Fitting a nanobody to a helical surface of a HerA barrel domain protein

The chemical problem at this site was to cover exposed leucines while accommodating the charged side chains among them. The surface, made of helices and adjoining loops, belonged to a helicase HerA barrel domain-containing protein from Chloroflexota. Every structure and outcome here was computed, and none came from an experiment.

Target sequence: MEPIFIGRVTRCSTRGFVGALRAPEPELPIFGGFCKAKAQQGKSHVIGAIYNISIEDDEFTRQMAATERPIEEELVDQQFLRQIPVEYGVLSIGYRANDQFIYALPPQPPLALAPIQVMTSEEIIDFTRQLNFIPLILSADNLPADDLLAACLKNAASIRKGPEQTSFLLEAGRYCARLLSDDLNRLENVLRNLQPEGMRRA

Starting nanobody: QVQLQESGGGLVQAGGSLRLSCTTSGFSLIDGFLSWFRQAPGEEREFVGRIDGDDGDTRYADSVKGRFTISRDNAKNTFYLQMNSLKTEDTAVYYCAAFDFYRLAIYWGQGTQVTVSS

A model of the two together, with the target as the first chain:
């Protein structure tokens, strides 16, 4: 199975990093997606949650949007040939070293230009067997932490099947409730978005 | 279906004690976290403490630690807030709340007034 890359590190710290790519539609990083990047000269991987995806426009895009509609074939050719800048933030939520997950800030960030990979379903399931990444998301500043956590938990649940999905959501909900015992508004914000579509009303 | 009802509020002198009860129906205490909150006039609702209905693990706000104790009686579907060494700043409407692990839902009581006079 080949790795799926979604760009390279441009700015980095132990707290998180910024990824960038130029992508043809439709492949983009996903809010609440899990990714990894090598650190410590390949001895570890920083594990992160993707947030704050920005798609930049340019002068050509503004001109095309403001003109009369060109021939559709020309639009498809330009969209295929153009490389749209995309940036996204990644919050550090743990790292892997010596075949083990550590749920703490990594000792060193990934270096600039390090490739960023999407984590596989198997990697996400393994990482999320322990819920200790949750406090790293809830304590994050300058991002929508409750929404990010809900998206990450929904992603991790969706790749599980049958009773394992239900068990994961119940365990995650209990873990969140323990952490947010003193802030039931935040707890409700996180939990409201975890329920399956069409069954959120209670 | 799930209902929580507080009782035991009232007027008490500073330094005194009071015990609040929260009786639940439609909900088993072992299935959730059981919490007390309070709200003084003009203030936001403040966490007081919680107990895990299953294993009895507790956590308290710093302002009440050592003076307040949460306990539960699973057979009576009731949990309690024992308030000792009361201060005038403890005056508030006290609410019980329960988080149900299986429904992933939060339920609130109606509140009971506690007034601490100097």
């Amino acid at each position: 199975m080949e790795p799926i890359f979604i760009g390279r590190v441009t700015r980095c710290s132990t707290r998180g990093f910024v990824g960038a790519l130029r992508a043809p539609e439709p492949e983009l990083p996903i809010f609440g997606g899990f990714c990894k990047a090598k650190a410590q000269q390949g001895k570890s991987h920083v594990i992160g949650a993707i947030y704050n995806i920005s798609i930049e426009d340019d002068e050509f895009t503004r001109q095309m949007a403001a003109t009369e509609r060109p021939i559709e074939e020309e639009l498809v050719d330009q969209q295929f040939l153009r490389q749209i800048p995309v940036e996204y933030g990644v919050l550090s939520i743990g790292y892997r070293a010596n075949d083990q997950f550590i749920y703490a800030l990594p000792p060193q960030p990934p270096l600039a230009l390090a490739p960023i990979q999407v984590m596989t379903s198997e990697e996400i399931i393994d990482f999320t067997r322990q819920l200790n990444f949750i406090p790293l998301i809830l304590s994050a500043d300058n991002l929508p932490a409750d929404d990010l956590l809900a998206a990450c938990l929904k992603n991790a649940a969706s790749i599980r099947k049958g009773p394992e999905q239900t068990s994961f959501l119940l365990e995650a909900g209990r873990y969140c409730a323990r952490l947010l015992s003193d802030d039931l508004n935040r707890l409700e914000n996180v939990l409201r978005n975890l329920q399956p579509e069409g069954m959120r009303r209670a | 279906q799930v209902q929580l009802q507080e009782s035991g509020g009232g007027l008490v002198q500073a330094g005194g004690s009071l015990r609040l009860s929260c009786t639940t129906s439609g909900f088993s205490l072992i299935d959730g976290f059981l919490s007390w909150f309070r709200q003084a006039p003009g203030e936001e609702r403040e966490f007081v403490g919680r107990i895990d209905g299953d294993d009895g693990d507790t956590r308290y706000a710093d302002s009440v630690k050592g003076r307040f104790t949460i306990s539960r009686d699973n057979a009576k579907n009731t949990f309690y807030l024992q308030m000792n060494s009361l201060k005038t700043e403890d005056t508030a409407v006290y609410y019980c709340a329960a988080f149900d692990f299986y429904r992933l839902a939060i339920y609130w009581g109606q509140g009971t007034q506690v007034t601490v006079s100097s």

Numbering ran sequentially along each chain, without an antibody scheme. Each candidate carried several swaps in the nanobody and was compared with the parent sequence, meaning the best design up to that point.

1. F33L changed a CDR1 residue lying against the target's Ala177 and Arg178, and R103F changed a CDR3 residue that only grazed its Gln195. The candidate ranked better and became the parent sequence. Leu33 kept the same partners, while Phe103 made a backbone hydrogen bond to Gln195 and rested on the target's Met199 and Arg201. The added nonpolar contact may have helped, although neither swap was tested alone.

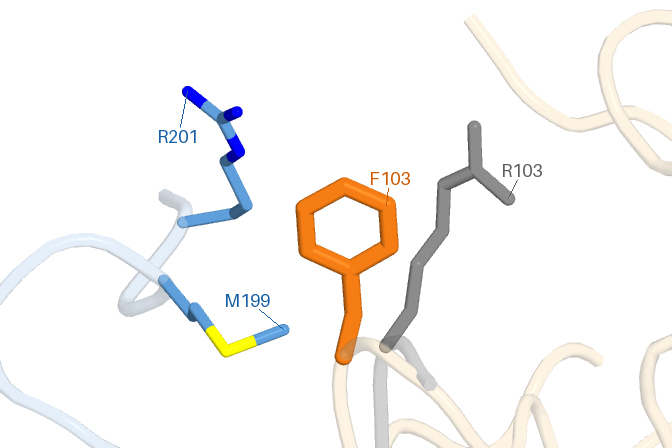
R103F is shown with the old side chain in gray, the new one in orange, and target residues Met199 and Arg201 in blue. Here and below, any dashes link polar atoms that lie close in one sampled model; only those that persist from model to model count as bonds in the text.

2. L33I, R50Q and F103A replaced residues touching, respectively, the target's Ala177 and Arg178, its Ser181, and its Gln195, Met199 and Arg201. Predicted affinity was far lower. Ile33 lost Arg178, Gln50 in CDR2 hydrogen-bonded to Ser181, and Ala103 retained only the backbone bond to Gln195. Thinner packing in separate places probably added up.

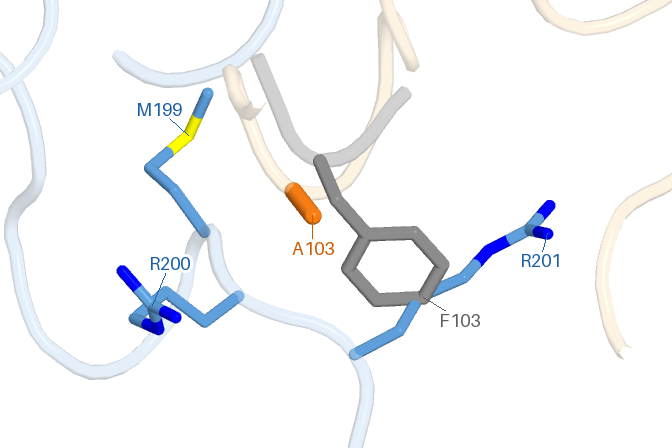
F103A is shown beside target residues Met199, Arg200 and Arg201.

3. Y102T removed a CDR3 ring that skimmed the target's Leu170 and Met199, and F103L removed the ring lying on Met199 and Arg201. This pair ranked worse. Leu103 kept that packing but lost the backbone bond to the target's Gln195, while the binder's Asp52 and Asp54 gained salt bridges to target Arg174, and its Asp55 to Arg178. These mixed changes did not clearly explain the decline.

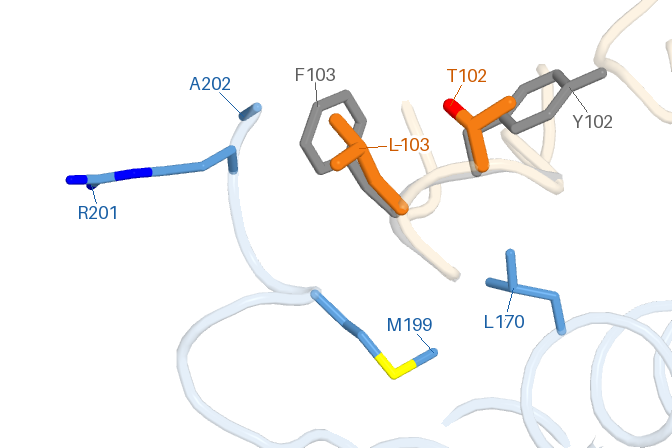
F103L and Y102T appear with target residues Leu170, Met199, Arg201 and Ala202.

4. R50Y altered the contact with target Ser181. In CDR3, F99L replaced a ring seated on the target's Ala177, Leu187 and Leu191, and F101D one lying along its Arg174 and Arg178. The candidate underperformed badly in silico and could not be placed reliably on the target. Losing both phenylalanines plausibly removed too much buried surface.

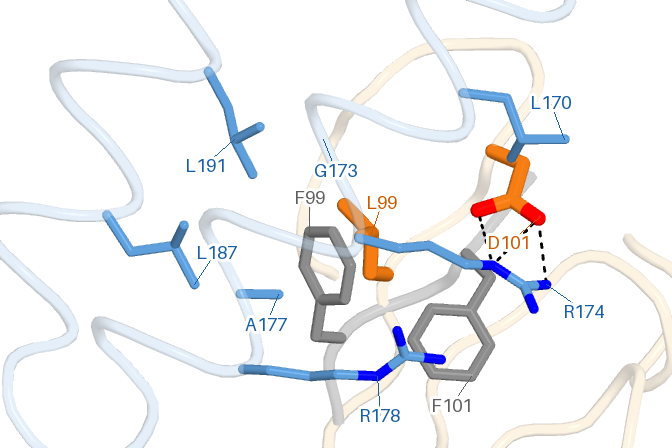
F99L and F101D are drawn among target residues including Arg174, Ala177, Arg178, Leu187 and Leu191.

5. R50F, F99D and Y102F changed the neighbor of target Ser181, the ring on Ala177, Leu187 and Leu191, and the light contact with Leu170 and Met199. The result ranked far worse. No dependable binding geometry emerged. The cost of burying aspartate among leucines was a likely cause, though the other swaps could have contributed.

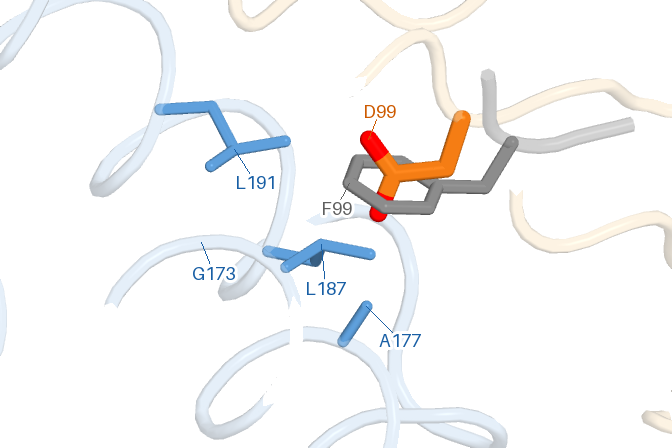
F99D is shown with target residues Gly173, Ala177, Leu187 and Leu191.

6. R50Q and F101Q changed the residues against the target's Ser181 and its Arg174 and Arg178, while I106V shortened a CDR3 side chain touching its Leu184, Leu187 and Glu188. Predicted affinity was lower. Val106 kept its partners, and Gln101 stayed on Arg174, adding a backbone hydrogen bond but losing Arg178. Gln50 hardly reached Ser181, and the binder's Arg59 lost its salt bridge to target Asp182. Several modest losses may have accumulated.

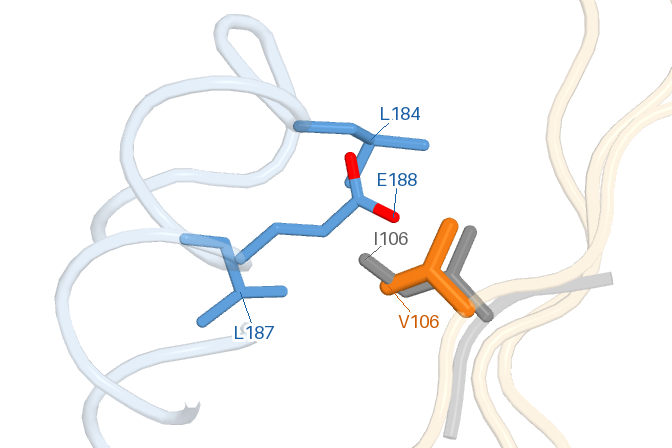
I106V appears beside target residues Leu184, Leu187 and Glu188.

7. L29V changed a CDR1 residue with no lasting target contact, F103L the residue at the target's Gln195, Met199 and Arg201, and L104M a CDR3 leucine against its Leu170 and Gly173. The ranking was essentially unchanged, and the parent sequence stayed. Leu103 held only Arg201, Met104 reached the target's Leu169, Leu194 and Pro196, and the binder's Asp52, Asp54 and Asp55 paired with target Arg174. Gains and losses may have cancelled.

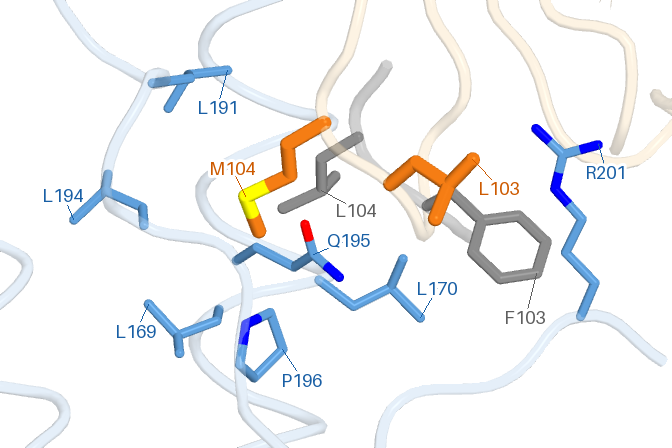
L104M and F103L are drawn with target residues including Leu169, Leu194, Pro196 and Arg201.

8. F99Y added a hydroxyl to the ring on the target's Ala177, Leu187 and Leu191. F103R replaced the ring on Met199 and Arg201, and L104M the leucine on Leu170 and Gly173. This candidate outperformed the parent sequence in silico and took its place. Tyr99 added Gly173 to its contacts, Arg103 only brushed the target, and Met104 spread across the target's Leu169, Leu170, Leu194, Gln195 and Met199. The binder's Asp52, Asp54 and Asp55 again bridged to Arg174. Broader packing at positions 99 and 104 seemed to outweigh what was surrendered at 103.

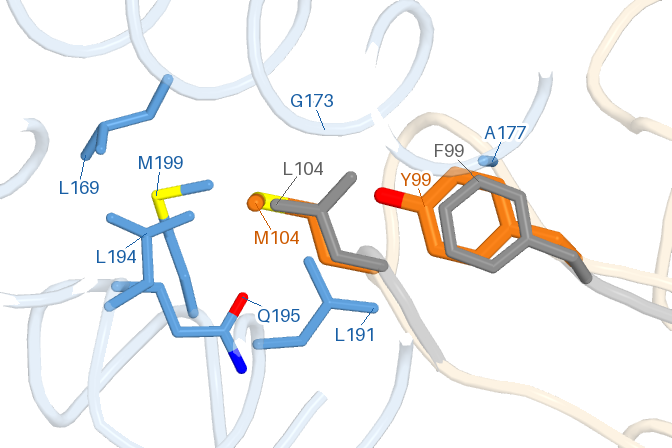
L104M and F99Y appear among target residues including Leu169, Gly173, Ala177, Leu194 and Met199.

9. Y102L replaced a tyrosine now resting on target Leu170, and I106N the isoleucine against Leu184, Leu187 and Glu188. Predicted affinity was much lower. Both new side chains made only glancing contact, and the binder's Asp55 lost its bridge to Arg174. A polar amide at 106 was probably a poor cover for the target's leucines.

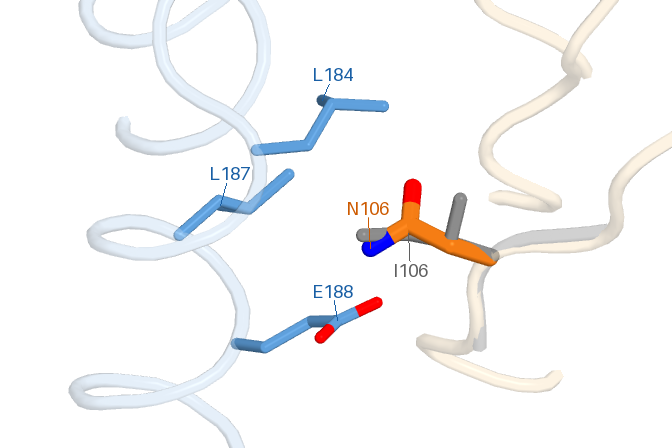
I106N is shown with target residues Leu184, Leu187 and Glu188.

10. R50E reversed the charge of an arginine that hydrogen-bonded to target Ser181 and sat near the similarly charged Arg178. F101E replaced the ring on target Arg174. The candidate ranked far worse. Glu50 kept the hydrogen bond and Glu101 formed a salt bridge with Arg174, but the binder's Asp55 lost its bridges to both arginines and its Asp57 no longer lay against Arg178. The extra acids may have competed with an already acidic CDR2 while sacrificing packing.

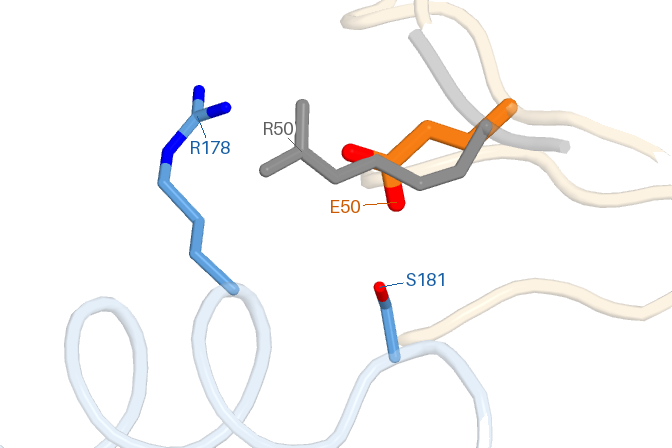
R50E is drawn beside target residues Arg178 and Ser181.

11. D57M and R59S replaced CDR2 residues salt-bridged to the target's Arg178 and Asp182, respectively. I106R changed the contact with Leu184, Leu187 and Glu188, and Y107F a residue without a steady partner. The combination underperformed heavily in silico, leaving its placement uncertain. Broken ion pairs and a charge facing leucines were both plausible causes.

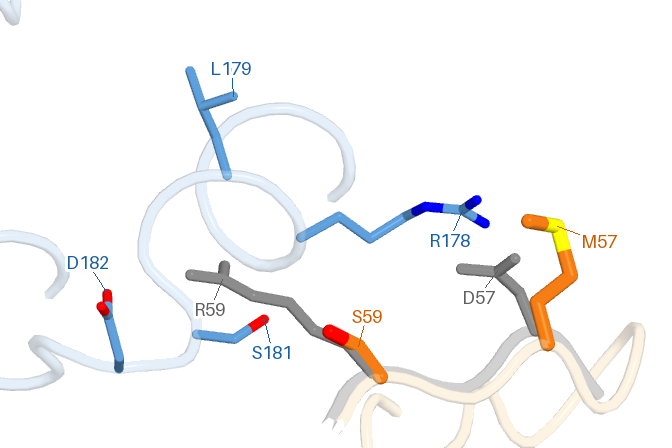
R59S and D57M, laid onto the parent sequence's pose, appear with target residues Arg178, Leu179, Ser181 and Asp182.

12. D57W and F101W changed the partners of the target's Arg178 and Arg174, Y102R the ring on its Leu170, and R103Y a faint contact with its Gln195 and Met199. This set ranked worse. Trp101 stayed on Arg174, and Tyr103 engaged Gln195, Met199 and Arg201. However, Trp57 found no stable partner, Arg102 approached the target's positive Arg201, and the binder's Asp52 and Asp55 lost salt bridges. The electrostatic costs perhaps exceeded the gains, which included new hydrogen bonds to the target backbone and a bridge from binder Asp54 to Arg178.

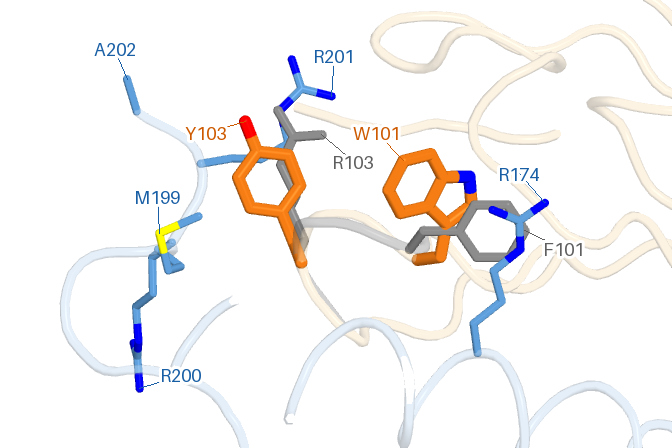
R103Y and F101W are shown with target residues including Arg174, Met199 and Arg201.

13. D57Y replaced the acid paired with target Arg178, M104Y the methionine among Leu169, Leu170, Leu194, Gln195 and Met199, and I106K the isoleucine on Leu184, Leu187 and Glu188. Predicted affinity fell steeply. No trustworthy complex was obtained, so a poorly fitting ring at 104 and a buried charge at 106 remained only possible explanations.

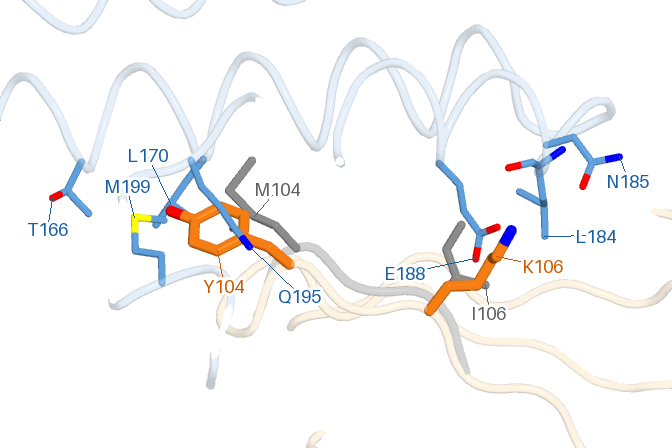
M104Y and I106K, superimposed on the parent sequence's pose, appear with target residues including Leu170, Leu184, Glu188 and Met199.

14. R50S and R59K altered the partners of the target's Ser181 and Asp182, while Y99N removed the ring covering its Gly173, Ala177, Leu187 and Leu191. The candidate ranked far below the parent sequence and had no well-defined position on the target. Like the earlier nonaromatic swaps at 99, this suggested a need for the ring, although each had come with a swap at 50.

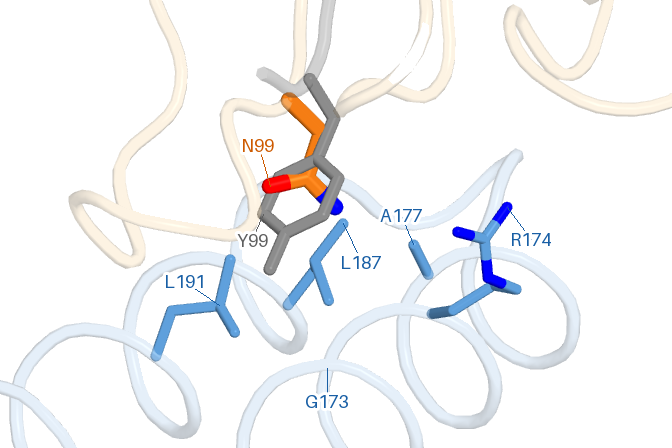
Y99N is drawn with target residues Gly173, Arg174, Ala177, Leu187 and Leu191.

15. S28T changed a CDR1 residue lacking any persistent contact, and M104I the methionine spanning the target's Leu169, Leu170, Leu194, Gln195 and Met199. Predicted affinity was far lower. Ile104 lay against target Leu191 alone, and Thr28 remained uninvolved. The likelier cause was that a shorter, beta-branched side chain could not match methionine's reach.

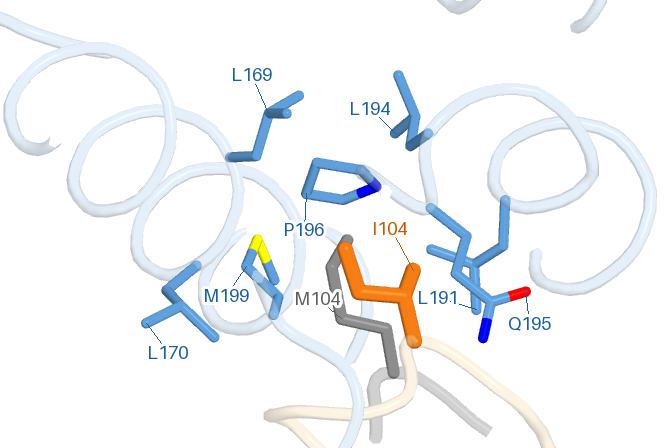
M104I appears among target residues including Leu169, Leu170, Leu191, Leu194 and Met199.

16. L29V and D31E changed CDR1 residues with no regular target partners. L33Y replaced the leucine on the target's Ala177 and Arg178, and Y102Q the ring on its Leu170. The candidate ranked better and became the parent sequence. Tyr33 kept the old contacts, extended onto target Arg174 and hydrogen-bonded to its backbone. Val29 and Glu31 stayed uninvolved, and Gln102 only grazed Leu170 and Met199. The binder's Arg50 no longer crowded Arg178, though its Asp52 and Asp55 lost bridges to Arg178 and Arg174, respectively. Tyr33 offered the most plausible explanation, but its effect was not isolated.

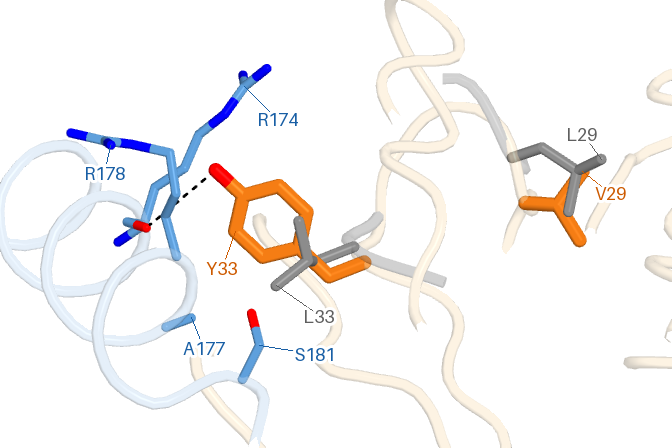
L33Y and L29V are shown with target residues Arg174, Ala177, Arg178 and Ser181.

That candidate was the best overall. It carried L29V, D31E, F33Y, F99Y, Y102Q and L104M relative to the starting nanobody, ranked far better than it, and had a confidently predicted interface.

Final nanobody: QVQLQESGGGLVQAGGSLRLSCTTSGFSVIEGYLSWFRQAPGEEREFVGRIDGDDGDTRYADSVKGRFTISRDNAKNTFYLQMNSLKTEDTAVYYCAAYDFQRMAIYWGQGTQVTVSS

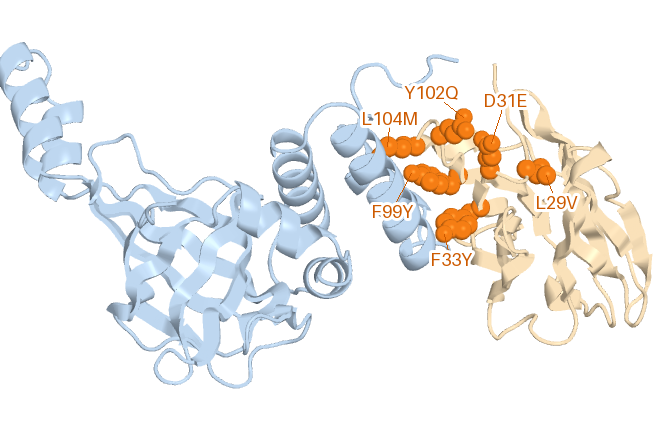
The whole final complex is shown with the target in pale blue, the binder in pale orange, and side chains that differ from the start as orange spheres.

The predictions favored a hydrophobic center built from CDR3: an aromatic ring at 99 over the target's Ala177 and Leu191, a flexible methionine at 104 reaching Leu169 and Leu194, and isoleucine at 106 against Leu184 and Leu187. The binder's framework residues Phe37 and Trp108 also covered Leu184, and its Phe47 lay against Ser181 and Asp182.

Around that center, they favored the binder's Tyr33 and Phe101 along target Arg174, with its Asp52 and Asp54 balancing that charge. The binder's Arg50 and Arg59 were best left facing the target's Ser181 and Asp182, while positions 102 and 103 appeared more tolerant. Because swaps always came in groups, the cautions were inferences: the predictions disfavored losing the ring at 99 or 101, isoleucine or tyrosine at 104, polar or charged side chains at 106, and extra acids gained at the expense of packing.